The target is a CdiI immunity protein domain-containing protein from Curtobacterium, or possibly one domain of it. Its binding site spans helices and loops, and mixes tyrosine and phenylalanine rings with acidic side chains and exposed backbone.

Target sequence: MTGLTEIGYENYSEAIPLLGGFLENLYQYWWDDYSSVADYVDFYIDGLSREELAGMSKEFVSLGADGAEGREVDAFLRRMNANYRLGSGSGRALLREVGKRVKELADGAVPKVFD

The starting design is a 94-residue minibinder: SRAVREVRRQFNALADEAMELADRLIEEPESEEQLERAEHLRIRVMAKRIHFAMHQGRMARAVREGDEDAQRRILARMERLRDQARSILGLLRQ

The predicted pose of the binder on its target:
């Protein structure tokens, strides 16, 4: 089980290759291109297999973010170069929304159509 | 396929032009508002380039695996990225 305190954009590929790839792509101003981080997840995961989605969901669980201090979650997101807009007051709400959507998709939810 | 090659050509042309214009505006801005807008839009175009390359890799895999549904979905994402690049270029020209 891998803890939040050791992972960042330079070394994530061993522990969270799929989730880390998404998090480092939370570019500045992504919120001007997507209505929510869940919408961005839906856009990002297209082309991933069911096995990859399940793996991404397992990576999220392995982080243990729900049990971590809010400042630990924010520090982790900073190490991942993840940008997010203030609104909930912490990165924990963002990361929870990501994990929830990934799990829904891994469990068979239909992704949003971006036409 | 021909559709993938065409959208790639279109996206690259739009993204290249947007980056070139953004770079000129950042280098010789006419106002603080224009500079801030060019800096903002440049970041978004750079992100679209990264995402386009990512979907190109996923398309190549979908083709190798014969996954036609994935190919269609990935093409739609590439087309959206092209449309976003076109929109950004339009904003830079204002």
């Amino acid at each position: 089980m891998t803890g939040l305190t050791e992972i960042g954009y330079e070394n994530y590929s061993e522990a969270i290759p799929l989730l880390g790839g998404f998090l480092e792509n939370l570019y500045q101003y992504w919120w001007d291109d997507y209505s929510s981080v869940a919408d961005y997840v839906d856009f990002y995961i297209d082309g991933l297999s069911r096995e990859e989605l399940a793996g991404m969901s397992k990576e999220f669980v392995s982080l243990g973010a729900d049990g971590a201090e809010g400042r630990e979650v924010d520090a982790f997101l900073r190490r991942m170069n993840a940008n997010y807009r203030l609104g909930s007051g912490s990165g924990r709400a963002l990361l929870r929304e990501v994990g929830k959507r990934v799990k829904e998709l891994a469990d068979g939810a239909v992704p949003k159509v971006f036409d | 396929s021909r559709a993938v090659r065409e959208v790639r050509r279109q996206f690259n042309a739009l993204a290249d032009e947007a980056m070139e214009l953004a770079d000129r505006l950042i280098e010789e801005p006419e106002s603080e508002e224009q500079l801030e807008r060019a800096e903002h839009l440049r970041i978004r175009v750079m992100a679209k380039r990264i995402h386009f390359a990512m979907h190109q890799g996923r398309m190549a895999r979908a083709v190798r695996e014969g996954d036609e549904d994935a190919q269609r979905r990935i093409l739609a994402r590439m087309e959206r990225l092209r449309d976003q690049a076109r929109s950004i270029l339009g904003l830079l020209r204002q």

The binder's second helix runs along the site from target Tyr29 to Glu52, while its third helix covers the area around target Phe43 and Asp46. Each trial makes one mutation in the parent, the best design so far. All structures and binding outcomes here are computational estimates, and none has been measured.

The short version for trial 1, E6R: likely no change in predicted binding. This position in the binder's first helix has no stable contact with the target as either glutamate or arginine, which may be why reversing its charge matters so little. The starting design remains the parent.

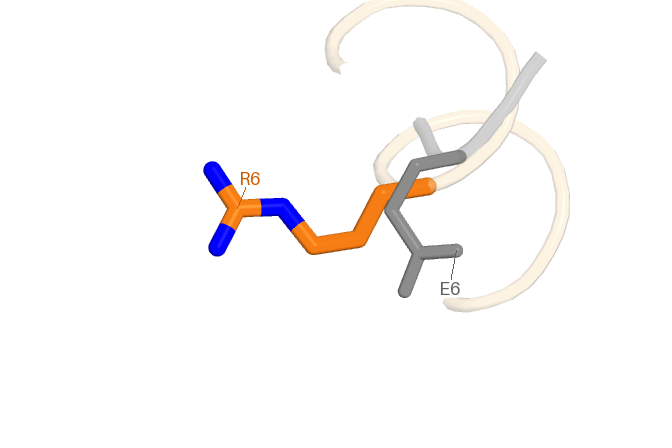
E6R has no target residue near enough to draw; close-ups show the old side chain in gray, the new in orange and target residues in blue. Throughout, dashed lines are the polar contacts of just the one model drawn; some don't hold up in repeat predictions, and the text doesn't count them.

Trial 2 is K48V, and predicted binding heads sharply downward. In the second helix, Lys48 hydrogen-bonds to target Tyr27 and lies against Asp33, forming a salt bridge. Valine has neither the reach nor the charge for this, a plausible cause of the drop, though the variant's pose is too uncertain to inspect. Lysine stays.

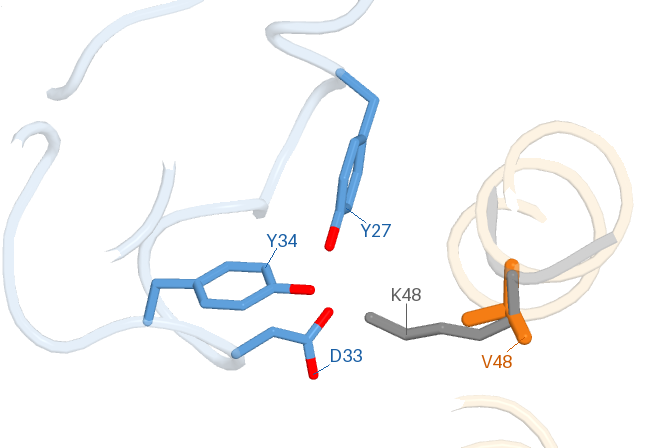
K48V beside target Tyr27, Asp33 and Tyr34.

The L81H variant of trial 3 is predicted to bind far worse. Leu81, in the third helix, rests on the ring of target Phe43. Histidine is more polar and less flexible and may fit poorly there, but no reliable structure emerges to confirm it. The parent is unchanged.

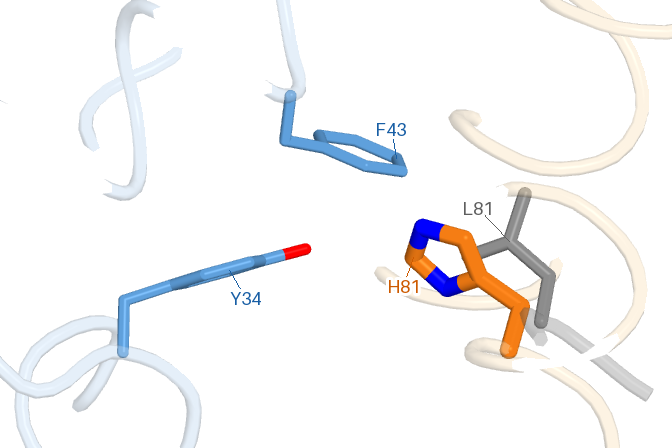
L81H with target Tyr34 and Phe43.

Modeling suggests that with R73K, in trial 4, the binder loses much of its affinity. Arg73 in the third helix lies against target Asp46 and forms a salt bridge with it, whereas lysine only grazes that residue. Positive charge alone apparently cannot preserve the pairing, and the mutation is dropped.

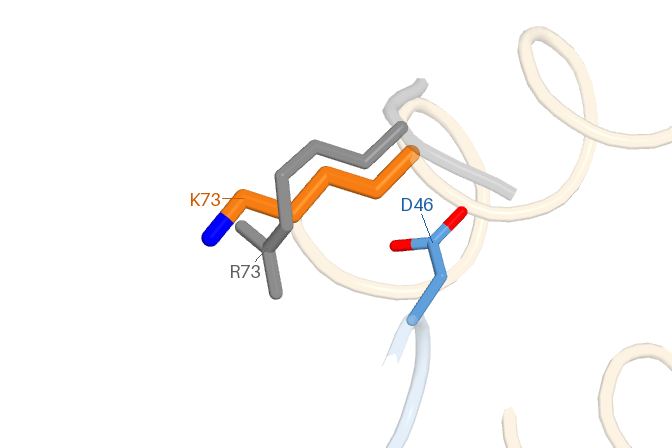
R73K next to target Asp46.

For trial 5, L81K, the forecast is much weaker binding. The mutation puts a charge where leucine meets the nonpolar ring of target Phe43. Partly burying that charge could be costly, although without a dependable pose this remains a guess. The parent keeps leucine.

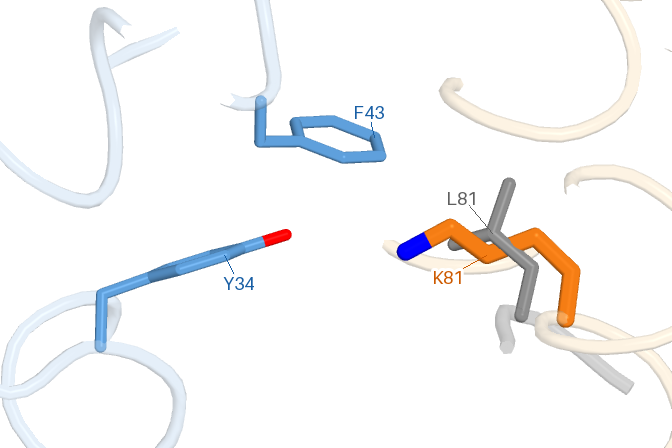
L81K with target Tyr34 and Phe43.

Trial 6, A47R, sends predicted binding steeply down. The small Ala47 in the second helix sits against target Tyr27. Arginine keeps that contact and adds a hydrogen bond to target Asn25, while binder His51 gains contact with target Phe43. These gains do not explain the loss; perhaps the long side chain is hard to accommodate. Alanine stays.

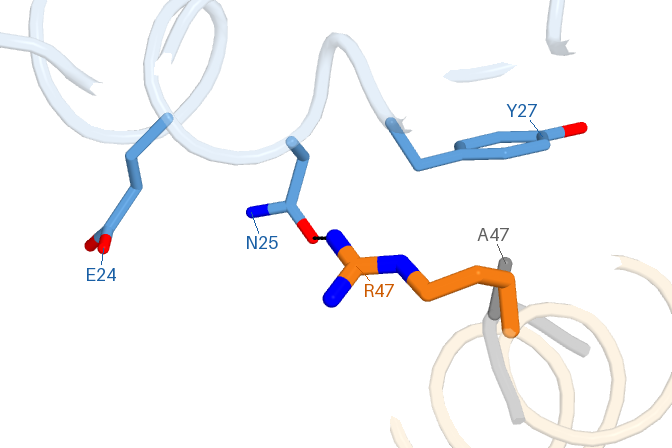
A47R among target Glu24, Asn25 and Tyr27.

The R73Y variant in trial 7 is expected to bind worse. Tyrosine still leans on target Asp46 but cannot form the salt bridge, and binder Arg58 loses its contact with target Leu48. Either loss could contribute, and the mutation is not kept.

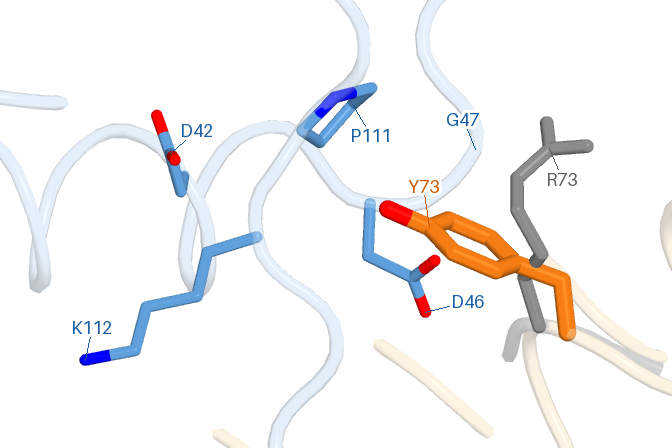
R73Y with target Asp42, Asp46, Gly47, Pro111 and Lys112.

In trial 8, modeling suggests that R58W costs the binder affinity. From the second helix, Arg58 hydrogen-bonds to the backbone of target Tyr44 and Asp46 and lies over Gly47 and Leu48. Tryptophan covers Tyr44, Gly47 and Leu48 but makes neither bond. Surface contact seems a poor substitute for those polar links, so arginine remains.

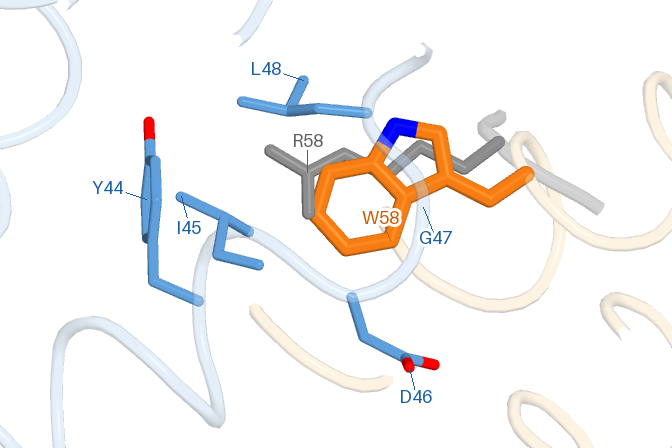
R58W beside the target stretch from Tyr44 to Leu48.

The short version for trial 9, H51L: much better predicted binding. His51 in the second helix touches target Tyr27 and Tyr40 and hydrogen-bonds to the latter. Leucine keeps only the nonpolar contact with Tyr40, while binder Arg77 gains a hydrogen bond to the backbone of target Phe43.

Giving up a hydrogen bond can pay, because a polar group must shed water to enter an interface and its new bond may not cover that cost. Leucine may simply suit these aromatic surroundings better, or let the neighboring helix settle more favorably. The H51L design becomes the parent.

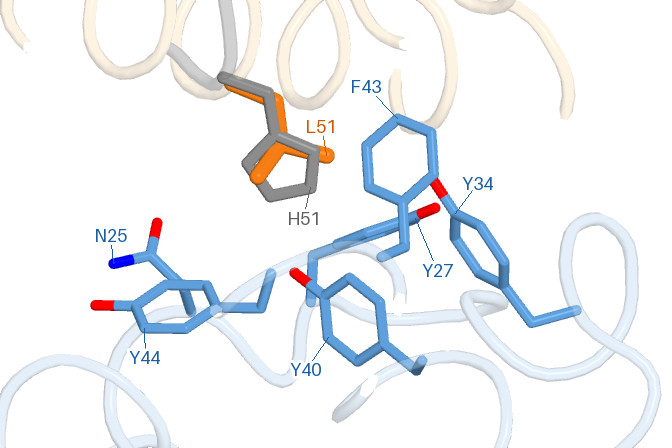
H51L among target Asn25, Tyr27, Tyr34, Tyr40, Phe43 and Tyr44.

Trial 10 is Q84R, and predicted binding stays about level. Gln84 in the third helix only brushes target Asp33 and Tyr34. Despite the acid nearby, arginine finds no lasting partner, and binder Lys48 sits less closely against Asp33. The position looks peripheral, and the parent keeps glutamine.

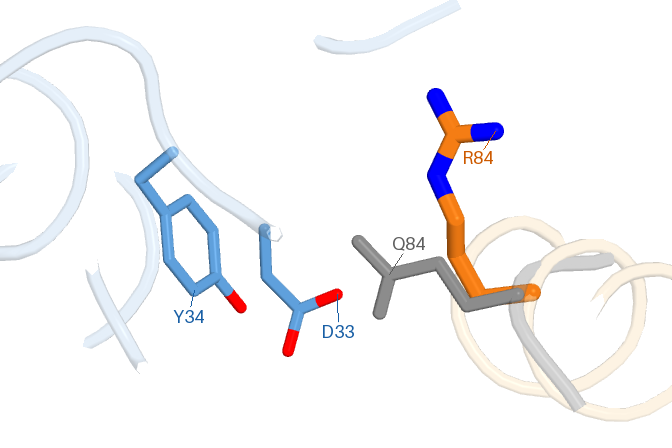
Q84R near target Asp33 and Tyr34.

The A47L variant of trial 11 is computed to bind far worse, and it cannot be placed on the target with confidence. Both a charged and a nonpolar replacement have now fared badly, which suggests that the space against target Tyr27 suits only a small side chain. Ala47 is retained.

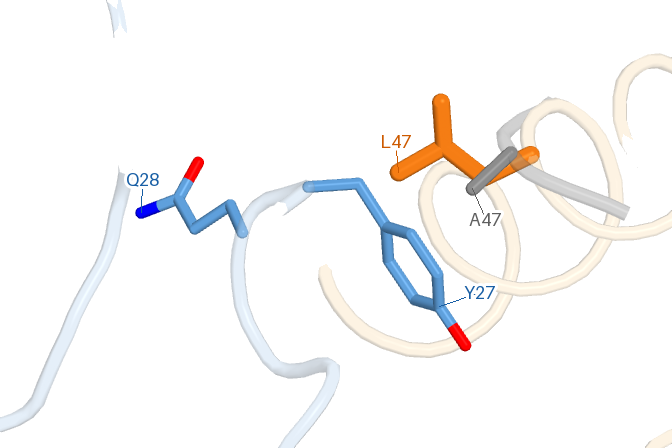
A47L beside target Tyr27 and Gln28.

Modeling of R58M in trial 12 points to a large loss of affinity. Methionine only skims target Tyr44 and Asp46, without arginine's backbone bonds or its contacts with Gly47 and Leu48. Binder Arg77 gains a hydrogen bond to the backbone of target Lys112, evidently too little to compensate. As with tryptophan, arginine's polar tip seems to be missed, and the parent stands.

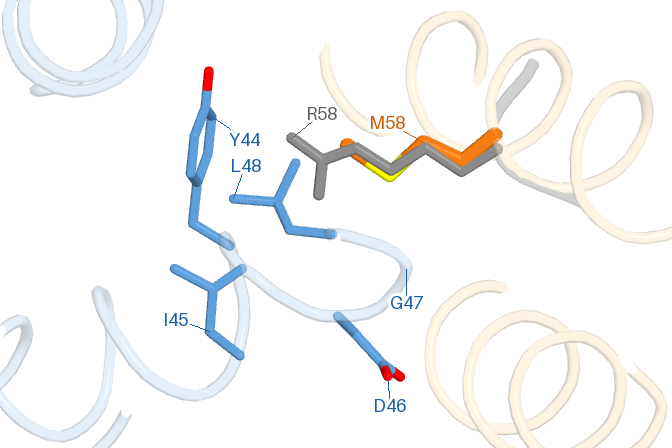
R58M beside the target stretch from Tyr44 to Leu48.

For trial 13, L51F, the prediction is much worse binding. Phenylalanine keeps leucine's contact with target Tyr40 and also reaches Asn25 and Phe43, so lost contact is not the explanation. Together with histidine's showing, this suggests that a rigid ring fits here less well than a branched aliphatic chain. Leu51 stays.

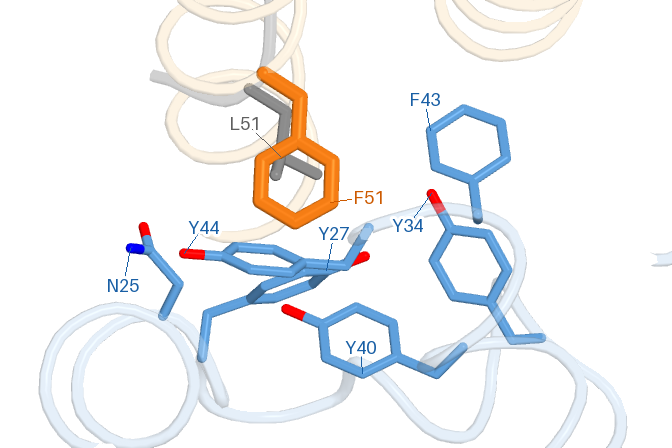
L51F among target Asn25, Tyr27, Tyr34, Tyr40, Phe43 and Tyr44.

Trial 14, L81Q, leaves predicted binding roughly where it was. Glutamine rests on target Phe43 as leucine does. Elsewhere, binder Lys48 gains a hydrogen bond to target Tyr34, and binder Arg77 gains one to the backbone of target Lys112. Polarity alone therefore seems not to explain the histidine and lysine results, though those came from an earlier parent. A neutral, flexible side chain may be enough. With no clear gain, leucine is kept.

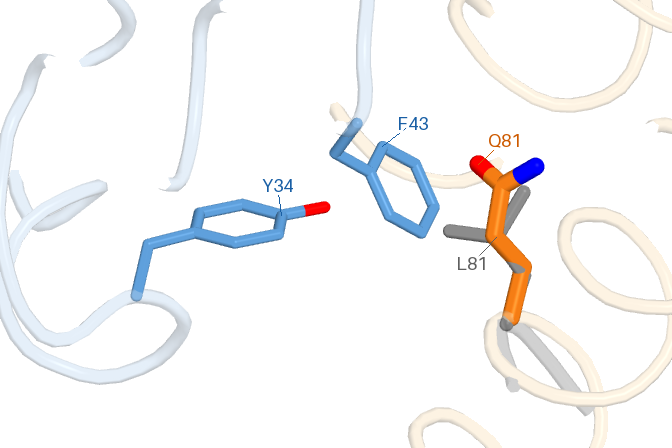
L81Q with target Tyr34 and Phe43.

The H55F variant in trial 15 is predicted to bind better. In the parent, His55 of the second helix touches target Phe43 and hydrogen-bonds to its backbone. Phenylalanine gives up that bond but lies against Phe43, Tyr44 and Asp46. Broader coverage of this largely aromatic patch probably outweighs the lost bond, and H55F joins H51L in the parent.

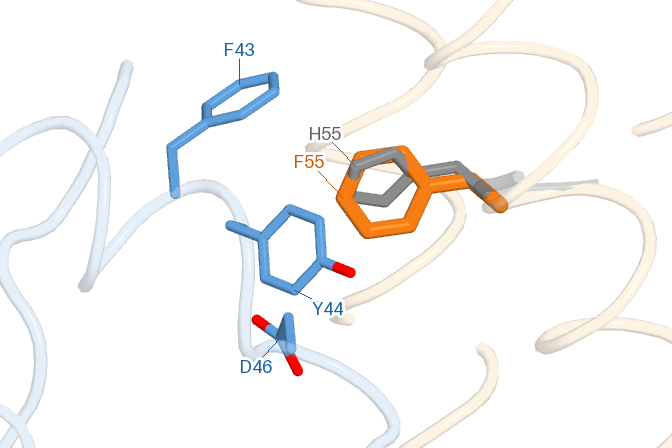
H55F with target Phe43, Tyr44 and Asp46.

Modeling suggests that with R73H, in trial 16, the binder roughly retains its affinity. Histidine loses the salt bridge and hardly reaches target Asp46, much like the lysine that fared so badly. The contacts do not explain the difference, although the improved parent may depend less on this pairing. Arg73 is kept.

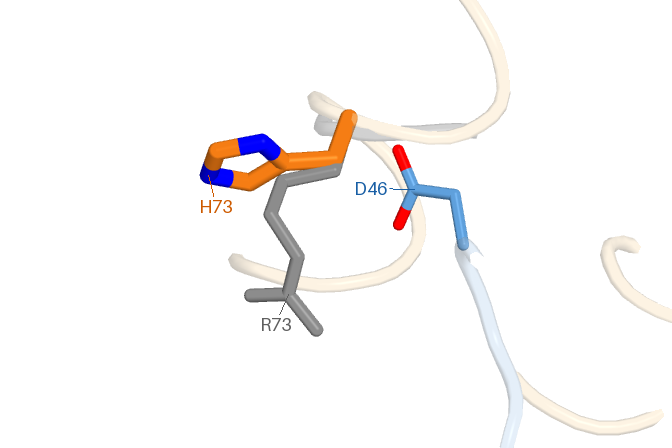
R73H next to target Asp46.

The best design overall is H51L/H55F, which has a confidently modeled interface and is predicted to bind far better than the start.

Final sequence: SRAVREVRRQFNALADEAMELADRLIEEPESEEQLERAEHLRIRVMAKRILFAMFQGRMARAVREGDEDAQRRILARMERLRDQARSILGLLRQ

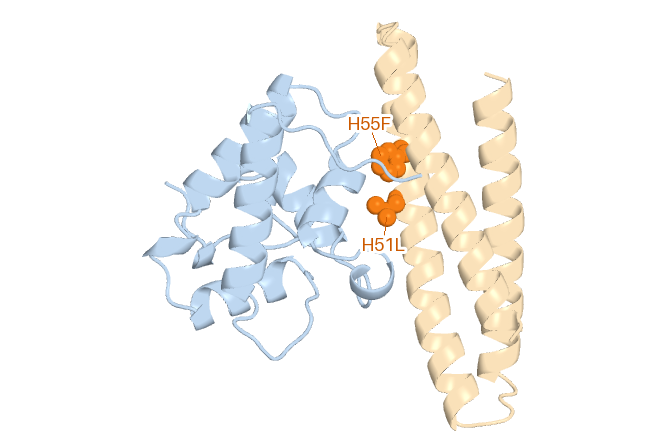
The final complex, with the target in pale blue, the binder in pale orange and the H51L/H55F side chains as orange spheres.

Against this target, the predictions favor a well-fitted nonpolar center flanked by basic side chains. In the center, that means leucine at binder position 51 against target Tyr40, phenylalanine at 55 against target Phe43 and Tyr44, and a small alanine at 47 against target Tyr27. Binder position 81 accepts leucine or glutamine against target Phe43.

On the flanks, they favor binder Lys48 for target Asp33 and Tyr27, and binder Arg58 for the target backbone at Tyr44 and Asp46. Arginine is also the safest choice at 73, opposite target Asp46, though histidine is tolerated in the final design. Binder His40, Ile43, Arg44, Met54, Arg61, Ile74, Arg77 and Arg80 complete the modeled interface, but their preferences are untested.

The predictions argue against bulk at 47, a ring at 51, histidine or lysine at 81, and trading the polar tips at 48 and 58 for hydrophobic side chains. Adding arginine at 6 or 84, away from the main contacts, brings no expected benefit. Across the site, they favor a side chain whose shape and chemistry suit its spot over one that merely touches more of the target.